Mutations in an antibody Fv modelled against a Thermosporothrix excisionase family protein

The antibody covered a largely helical surface of its target, an excisionase family DNA binding protein from Thermosporothrix. This surface comprised an acidic helix, an arginine-bearing turn leading into a pair of lysines, and a neighbouring patch of leucine and isoleucine side chains.

Target sequence: MEPEKPEPMLTVEDLCDILRLNKKAVQKMLRQGTITAHKINNKEWRVSRAALQDYLDRTSNKPGSKQ

Starting Fv: VH: QVQLVQSGAEVKKPGSSVKVSCKASGGNFSKGSIGWVRQAPGQGLEWVGSVAPKRGFANYARKFQGRVTITADKSSNIAYMELTSLRFEDTAVYYCARYERLYYDDDYDDSDWTIAVWGQGTTVTVSS VL: QSALTQPPSASGSPGQSVTISCTGTYNDIWDGIYVSWYQQHAGKVPKLMIFEDSKRPSGVPDRFSGSKSGNTASLTVSGLQAEDEADYYCSSSSASPNDGVFGGGTKLTVL

Computed backbone of the complex, before any changes:
């Protein structure tokens, strides 16, 4: 049985689509640590699927928002 | 460009579940999120949630967390919204909607994601 | 209640201008968060009128204009016509992925 491919980490463009935000807003979130992220080669952000899911499940990074 | 066609009206009893489909045609199904917006009789638009078909991530409004599941099937170009534990106040028209960037300059980092296309709506009536 | 507050109604006479406001209750309408506006006639699906604060999609008349200042976005309908009678909703690109993103809506009546 072949090992499954590692699930690719999420890029800024992936986050823009998923969160429905422009790139400027997503990059600000990543710089501020709103979502746990890794900066690869000091150039590119990468976010694990688990880190994004944890952010989506909690609202602690944006308390007080109303529906 | 992208067209959204939804499944037909449903009448459901309280406590049951409904699953509404949204078939996308034209354009690239995975290039943007599919959102779900409902409107109760005489009321405003209410965002329910969305799914990004490329990676399969869904987002839900807090009001619906735990009762809604939104999915996308890339092989069929269909998005689904399933709402469980239905209540009388869930009676509404449910729209699917396509997010797009209306400005496609690849060098422009602050292009917005906007609901550009709406499905025709699916009426869900919760009645005993 | 939504995070975006609109007046529940607005009115004007034919040929006049009406402005509908949309105010964020938190800093949801700020630099880097765009506002769009949707028109909905009774029994119809919503239609995009303004995106990215002030841009009109193809086919939307230039008598519809949008602006944003501070935490408030505005939709102005000039040269008011009978067919402009509809509900109008503002929406932001999202202050949170889990929050509702529509204002409560404004019913515009043409007198």
């Amino acid at each position: 049985m072949e090992p499954e491919k590692p699930e690719p980490m999420l890029t800024v463009e992936d986050l823009c689509d998923i969160l429905r935000l422009n790139k400027k807003a997503v990059q600000k979130m990543l710089r501020q640590g709103t979502i746990t992220a890794h900066k690869i080669n000091n150039k590119e952000w990468r976010v694990s699927r688990a880190a994004l899911q944890d952010y989506l499940d909690r609202t602690s990074n944006k308390p007080g928002s109303k529906q | 460009q992208v067209q959204l066609v939804q499944s037909g009206a449903e009448v459901k009893k309280p406590g049951s579940s409904v699953k509404v489909s949204c078939k996308a045609s034209g354009g690239n199904f995975s290039k943007g999120s599919i959102g779900w917006v409902r409107q109760a009789p005489g009321q405003g638009l209410e965002w329910v949630g969305s799914v990004a078909p490329k990676r399969g991530f869904a987002n839900y409004a807090r009001k619906f967390q735990g009762r809604v599941t939104i999915t996308a099937d890339k092989s069929s170009n269909i998005a689904y919204m399933e709402l469980t534990s239905l209540r009388f106040e869930d009676t509404a028209v449910y729209y699917c909607a396509r997010y797009e960037r209306l400005y496609y300059d690849d060098d422009y980092d602050d292009s917005d994601w906007t609901i550009a296309v709406w499905g025709q709506g699916t009426t869900v009536t919760v009645s005993s | 209640q939504s995070a975006l507050t609109q007046p529940p109604s607005a009115s004007g006479s034919p040929g006049q201008s009406v402005t509908i406001s949309c105010t964020g209750t938190y800093n949801d309408i700020w630099d880097g968060i765009y506002v769009s506006w949707y028109q909905q006639h009774a029994g119809k699906v919503p239609k995009l009128m303004i995106f990215e604060d002030s841009k009109r999609p193809s086919g939307v008349p230039d008598r519809f204009s949008g602006s944003k200042s501070g935490n408030t976005a505005s939709l102005t309908v000039s040269g008011l016509q009978a067919e402009d009678e509809a509900d109008y909703y503002c929406s932001s690109s999202s202050a949170s992925p889990n929050d509702g993103v529509f204002g409560g809506g404004t019913k515009l009546t043409v007198l």

Antibody residues are marked HC (heavy chain) or LC (light chain), and unmarked residues belong to the target. Numbering is sequential along each chain and follows no antibody scheme. All structures and outcomes were computational predictions, and none was confirmed by experiment. Each mutant was built on and compared with the reference, meaning the best design so far, which was initially the starting Fv.

1. LC Asn98 to Arg, in CDR-L3, ranked far lower than the reference. The asparagine had formed a hydrogen bond with the backbone of target Leu56. No reliable complex was predicted for the mutant, but a long, charged arginine may have been unable to replace a short amide so close to the target's main chain.

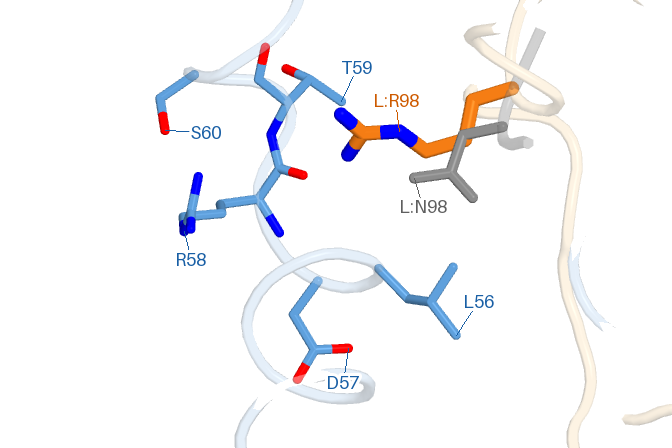
LC Asn98 to Arg beside target Leu56 to Ser60, with the old side chain in gray, the new one in orange and target residues in blue. Only one of the repeated predictions is pictured each time, with dashes for its possible hydrogen bonds; some don't hold up in repeat predictions, and the text doesn't count them.

2. LC Ser93 to Pro, also in CDR-L3, ranked far lower. The serine had only grazed target Arg20 and Leu21, so its contacts did not explain why the mutant lacked a dependable binding mode. Proline restricts the backbone and removes an amide hydrogen, which may have distorted the loop.

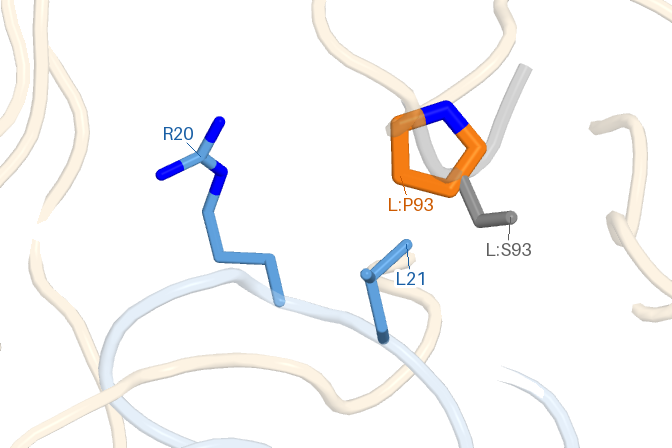
LC Ser93 to Pro, with target Arg20 and Leu21.

3. Changing HC Ala52 to Ile in CDR-H2 gave a much lower rank. The alanine's methyl group had rested against target Asp17 and Ile18. The mutant could not be placed with confidence, suggesting that there was too little room against this helix for a branched side chain.

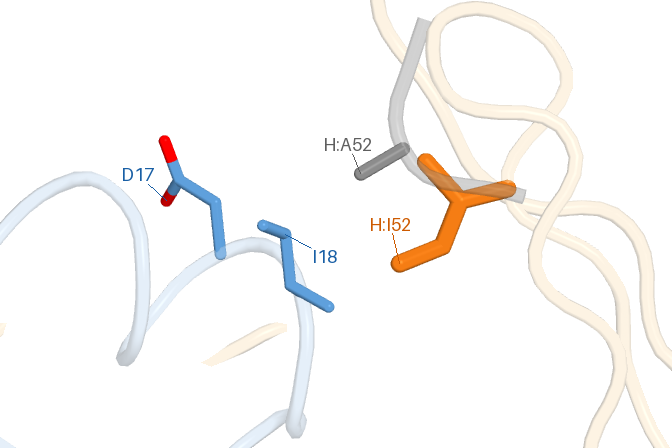
HC Ala52 to Ile next to target Asp17 and Ile18.

4. HC Gly32 to Lys, in CDR-H1, ranked far below the reference. The glycine had made marginal contact with target Asp17. Although a lysine could in principle pair with that carboxylate, no well-defined complex emerged, perhaps because the loop depended on glycine's small size or backbone freedom.

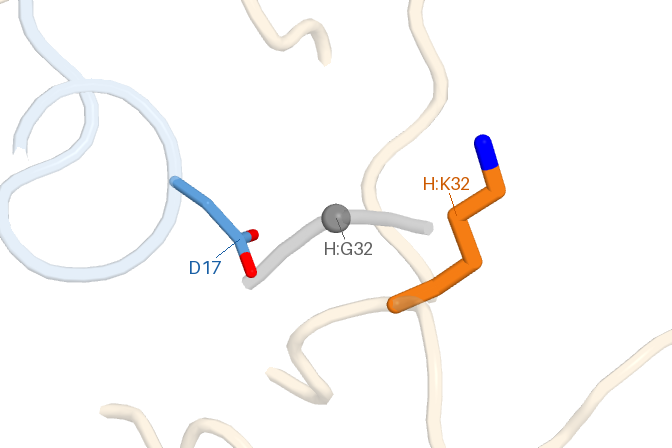
HC Gly32 to Lys near target Asp17.

5. LC Gly32 to Leu in CDR-L1, combined with LC Asn98 to Arg, ranked far lower. In the reference, the glycine backbone had hydrogen-bonded to target Asn22 and the asparagine to the backbone of Leu56; the mutant's contacts were uncertain. Because the arginine alone had already caused a large drop, the leucine's effect could not be judged here.

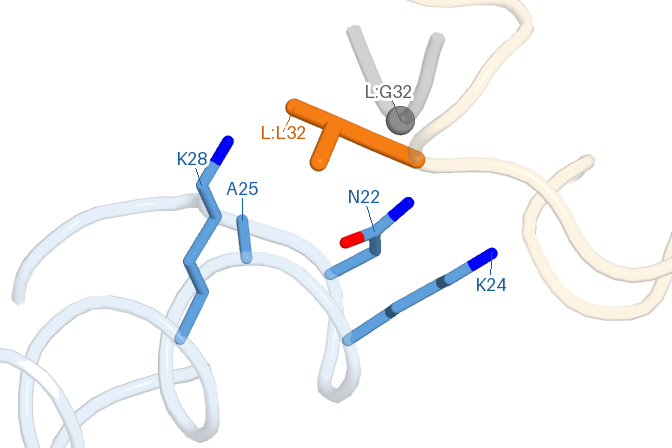
LC Gly32 to Leu, with target Asn22, Lys24, Ala25 and Lys28.

6. With HC Tyr99 to Ile in CDR-H3 and LC Tyr34 to Arg in CDR-L1, the design ranked much lower. HC Tyr99 had lain against target Arg20, while LC Tyr34 had brushed Asn22. The prediction settled on no clear arrangement. Losing an aromatic face beside Arg20 or adding positive charge near the target's lysines could each have contributed.

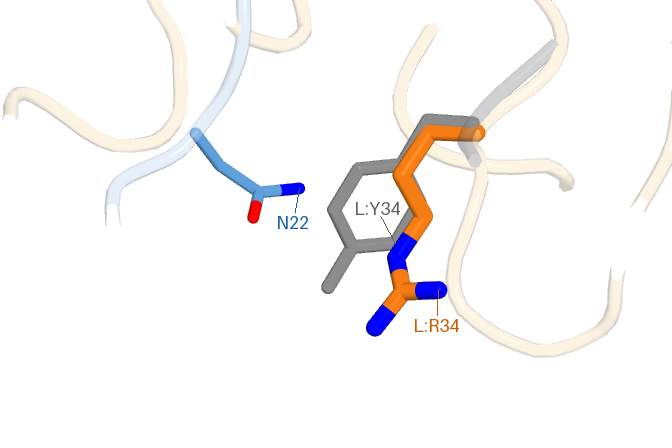
LC Tyr34 to Arg beside target Asn22.

7. HC Phe57 to His in CDR-H2 and HC Asp110 to Pro in CDR-H3 together ranked far lower. The phenylalanine had sat in a mostly hydrophobic patch formed by target Ile18, Arg49, Leu52 and Leu56, and the aspartate against Lys24. The new contacts could not be assigned. A more polar ring may have suited the patch poorly, or proline may have strained CDR-H3.

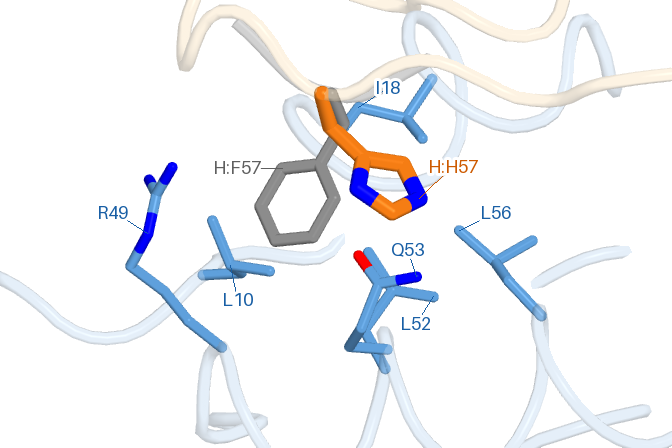
HC Phe57 to His among target Ile18, Arg49, Leu52 and Leu56.

8. The mutant carrying HC Arg55 to Lys in CDR-H2 and LC Asp31 to Gly in CDR-L1 ranked lower. The arginine had formed a salt bridge with target Asp14, hydrogen-bonded to the Pro8 backbone and leaned on Leu10, whereas LC Asp31 had no consistent partner. The mutant's placement was unreliable. Lysine kept the charge but may not have reproduced the guanidinium group's hydrogen bonding, although the light-chain mutation could also have mattered.

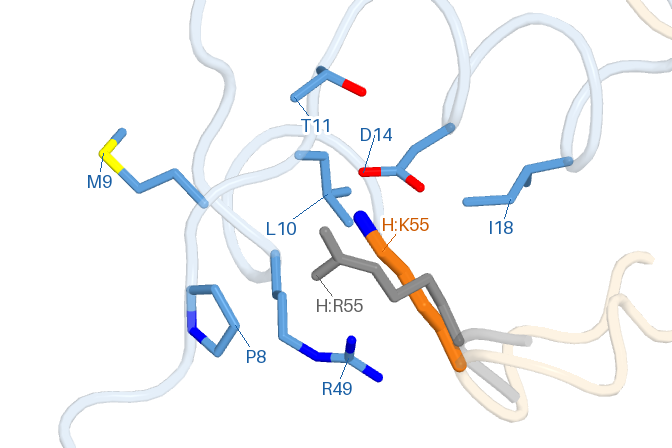
HC Arg55 to Lys, with target Pro8, Leu10, Asp14 and Arg49.

9. Pairing HC Ser111 to Thr in CDR-H3 with LC Pro97 to Ile in CDR-L3 lowered the rank sharply. The serine had scarcely reached target Asn22, while the proline ring had nestled against Leu19 and Leu56. No trustworthy complex was obtained. Since isoleucine is also hydrophobic, a change in loop shape was a plausible cause, but the mutations were not tested separately.

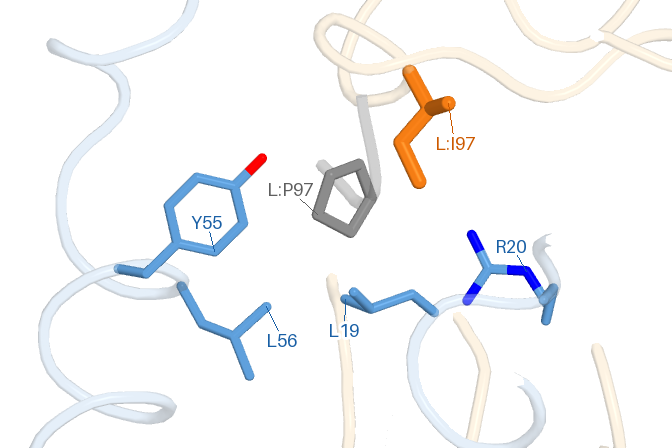
LC Pro97 to Ile near target Leu19, Arg20, Tyr55 and Leu56.

10. HC Trp113 to Ile, in CDR-H3, ranked higher and became the reference. The tryptophan had hydrogen-bonded to the backbone of target Cys16 and covered Cys16, Asp17, Arg20 and Leu21; isoleucine kept only the packing against Cys16 and Arg20. Elsewhere, HC Ser33 lost its hydrogen bonds to Asp17, while the backbones of HC Gly32 and LC Pro97 gained bonds to Asp17 and Arg20, respectively. The smaller side chain may have let the surrounding loops settle more favorably on the target.

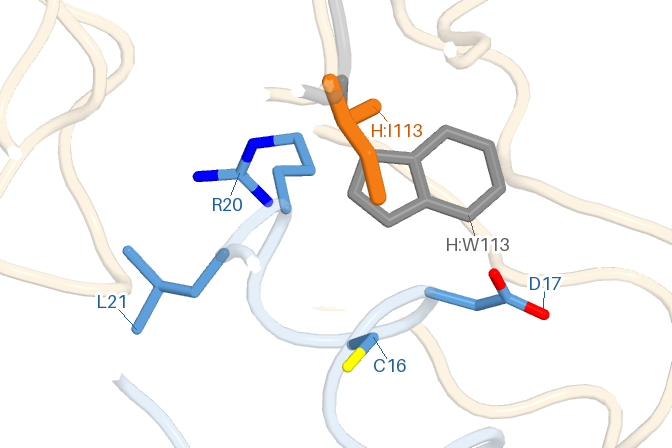
HC Trp113 to Ile, with target Cys16, Asp17, Arg20 and Leu21.

11. LC Ser93 to Pro, repeated on the new reference, ranked far lower. The serine had only a glancing contact with target Arg20, and the mutant again had no well-defined position. The same result in both backgrounds supported the inference that CDR-L3 could not accommodate proline here.

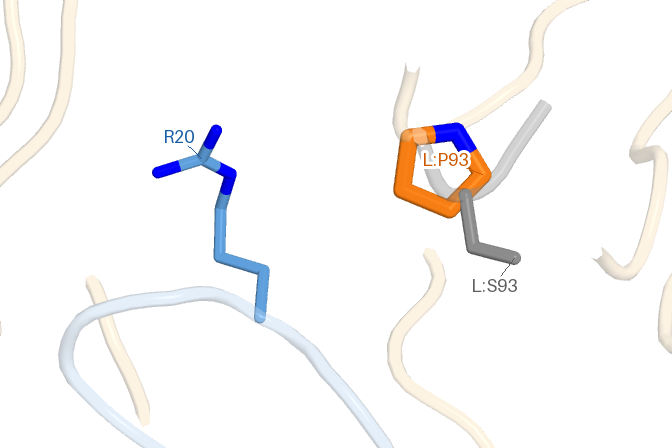
LC Ser93 to Pro beside target Arg20.

12. HC Phe57 to Tyr ranked far below the reference. The phenyl ring had contacted target Ile18, Leu52 and Leu56, and adding just a hydroxyl left the complex unresolved. This nonpolar patch probably offered the hydroxyl neither space nor a hydrogen-bonding partner.

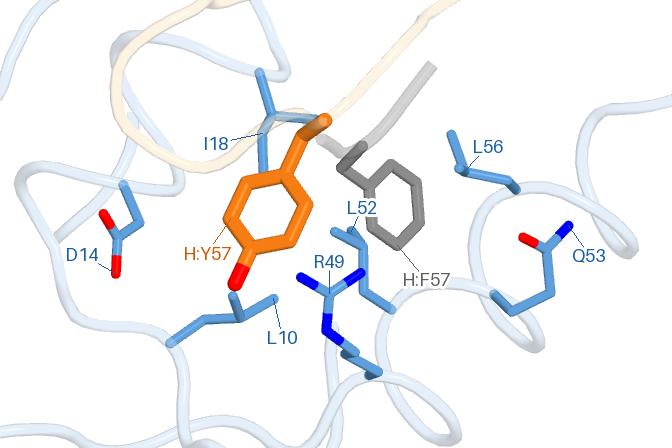
HC Phe57 to Tyr among target Leu10, Ile18, Leu52 and Leu56.

13. Introducing HC Lys31 to Ile in CDR-H1 along with HC Phe57 to Ile gave a much lower rank. The mutations removed a salt bridge to target Glu13 and the ring that had covered Ile18, Leu52 and Leu56, and no reliable contacts replaced them. Either loss may have been responsible, since isoleucine offers neither lysine's charge nor phenylalanine's flat surface.

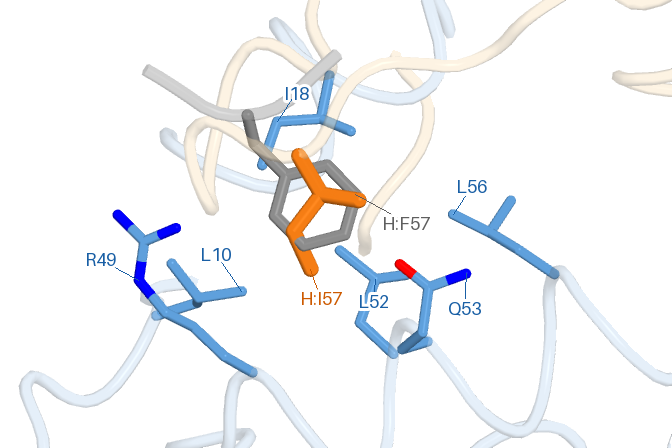
HC Phe57 to Ile, with target Ile18, Arg49, Leu52 and Leu56.

14. HC Asp110 to Asn ranked far lower. The aspartate had lain against target Lys24 and hydrogen-bonded through its backbone to Asn22; the mutant's binding mode was uncertain. Asparagine is nearly the same shape, so the drop may have reflected an uncompensated loss of negative charge.

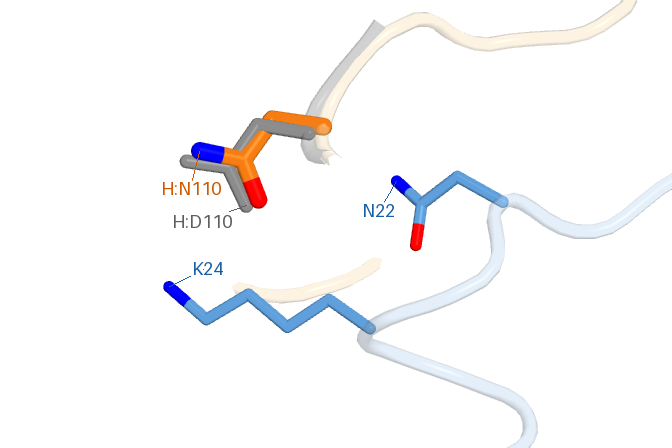
HC Asp110 to Asn beside target Asn22 and Lys24.

15. The double mutant HC Arg55 to Glu and HC Phe57 to Val ranked much lower. The arginine had paired with target Asp14 and bonded to the Met9 backbone, while the phenylalanine occupied the hydrophobic patch. No convincing complex was predicted. Glutamate would be expected to repel Asp14, and valine to leave the patch underfilled, but their effects could not be separated.

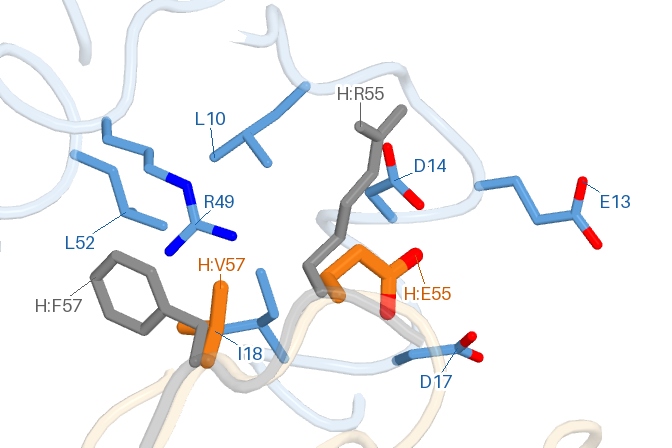
HC Arg55 to Glu and HC Phe57 to Val, with target Leu10, Asp14, Ile18, Arg49 and Leu52.

16. LC Gly32 to Leu, this time alone, ranked far lower. In this reference the glycine had barely reached target Asn22, too slight a contact to explain the loss of a defined complex. Leucine may have crowded the interface or disfavored a backbone conformation open to glycine.

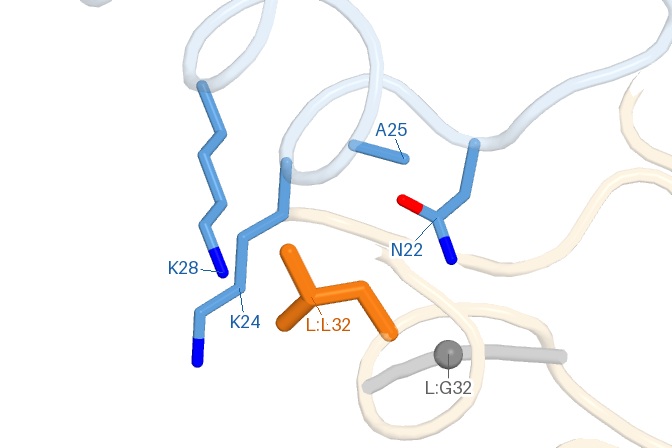
LC Gly32 to Leu near target Asn22, Lys24, Ala25 and Lys28.

17. HC Gly56 to Asp in CDR-H2, combined with HC Asp110 to Asn, ranked higher, and both mutations were carried forward. The glycine had made no persistent contact, whereas HC Asp56 hydrogen-bonded through its backbone to target Arg49. HC Asn110 stayed against Lys24 but lost the bond to Asn22. Comparison with mutant 14 showed that HC Asp56 more than offset the cost that the asparagine had carried alone. It may have done so by restoring the antibody's net charge while placing a carboxylate near Arg49, although no salt bridge was seen between them.

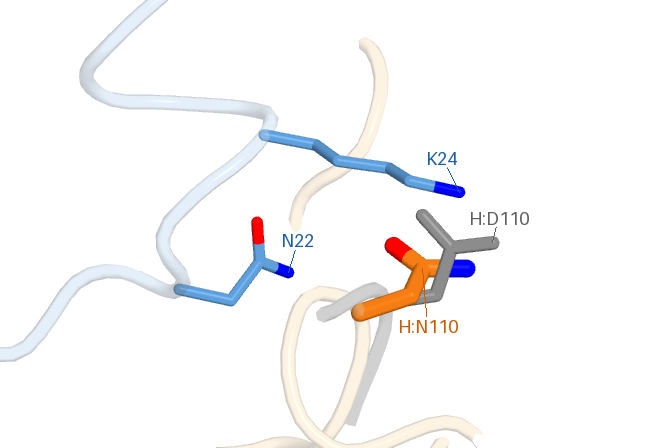
HC Asp110 to Asn, with target Asn22 and Lys24.

18. With LC Ile33 to Leu in CDR-L1 and LC Ser94 to Met in CDR-L3, the design ranked higher, and both mutations were kept. The leucine lightly touched target Ala25, where isoleucine had made no lasting contact, and the methionine only skimmed Leu21, as serine had. Elsewhere, HC Asn59 gained packing against Leu56, as did HC Arg62 and LC Asp99 against Asn61, while LC Asn98 lost its bond to the Leu56 backbone. The direct contacts explained little, so the gain may have come from a small repositioning of the antibody, which could not be assigned to either mutation.

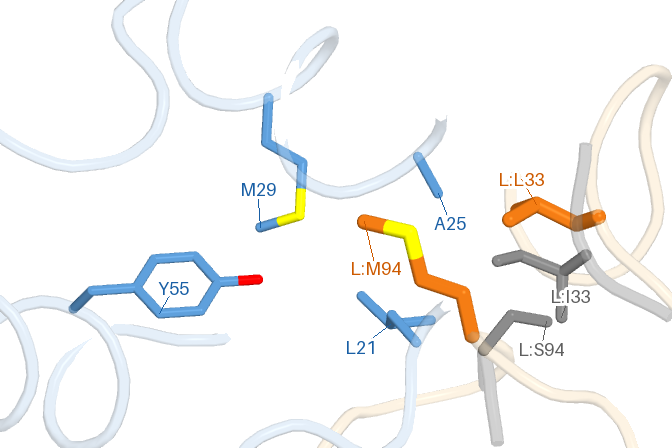
LC Ser94 to Met and LC Ile33 to Leu, with target Leu21, Ala25, Met29 and Tyr55.

Mutant 18 was the best design overall. It carried HC Gly56 to Asp, HC Asp110 to Asn, HC Trp113 to Ile, LC Ile33 to Leu and LC Ser94 to Met. It ranked far higher than the starting Fv, and its interface was predicted with moderate confidence.

Final Fv: VH: QVQLVQSGAEVKKPGSSVKVSCKASGGNFSKGSIGWVRQAPGQGLEWVGSVAPKRDFANYARKFQGRVTITADKSSNIAYMELTSLRFEDTAVYYCARYERLYYDDDYDNSDITIAVWGQGTTVTVSS VL: QSALTQPPSASGSPGQSVTISCTGTYNDIWDGLYVSWYQQHAGKVPKLMIFEDSKRPSGVPDRFSGSKSGNTASLTVSGLQAEDEADYYCSSSMASPNDGVFGGGTKLTVL

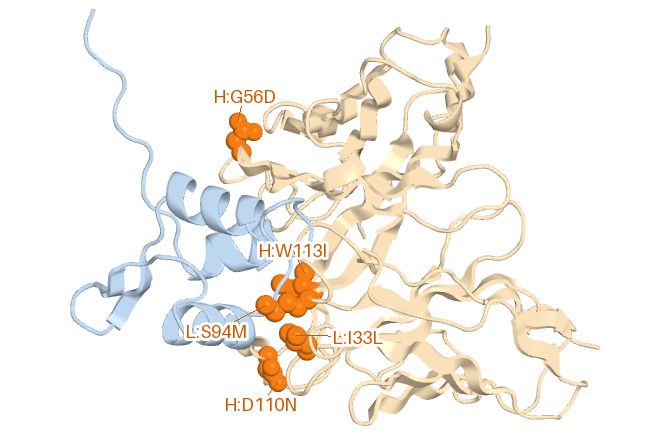
The final complex, with the target in pale blue, the antibody in pale orange and side chains that differ from the start as orange spheres.

Taken together, the predictions favored a binder that matched each charged region of the target. Basic HC Lys31, HC Lys54, HC Arg55 and HC Arg101 met the acidic helix at Glu13, Asp14 and Asp17, with HC Arg55 also bonding to the target's backbone. Acidic HC Asp107 and HC Asp109 paired with Lys24 and Lys23, respectively. Aspartate at HC 56, near Arg49, was favored alongside asparagine at HC 110, the only setting in which it was tried.

For packing, the predictions favored phenylalanine at HC 57 on the Ile18, Leu52 and Leu56 patch, and retained LC Pro97 against Leu19, Tyr55 and Leu56. Target Arg20 was surrounded by aromatic HC Trp47 and HC Tyr99, hydrogen-bonding HC Ser50 and HC Asn59, and HC Ile113, which was preferred to the bulkier tryptophan.

The predictions disfavored large side chains in place of HC Gly32, HC Ala52 or LC Gly32, as well as proline at LC 93, arginine at LC 98, tyrosine at HC 57 and asparagine at HC 110 on its own. Replacements of HC Lys31, HC Arg55, HC Tyr99 and LC Pro97 ranked lower only as parts of double mutants, so the case for keeping those residues rested partly on their modelled contacts.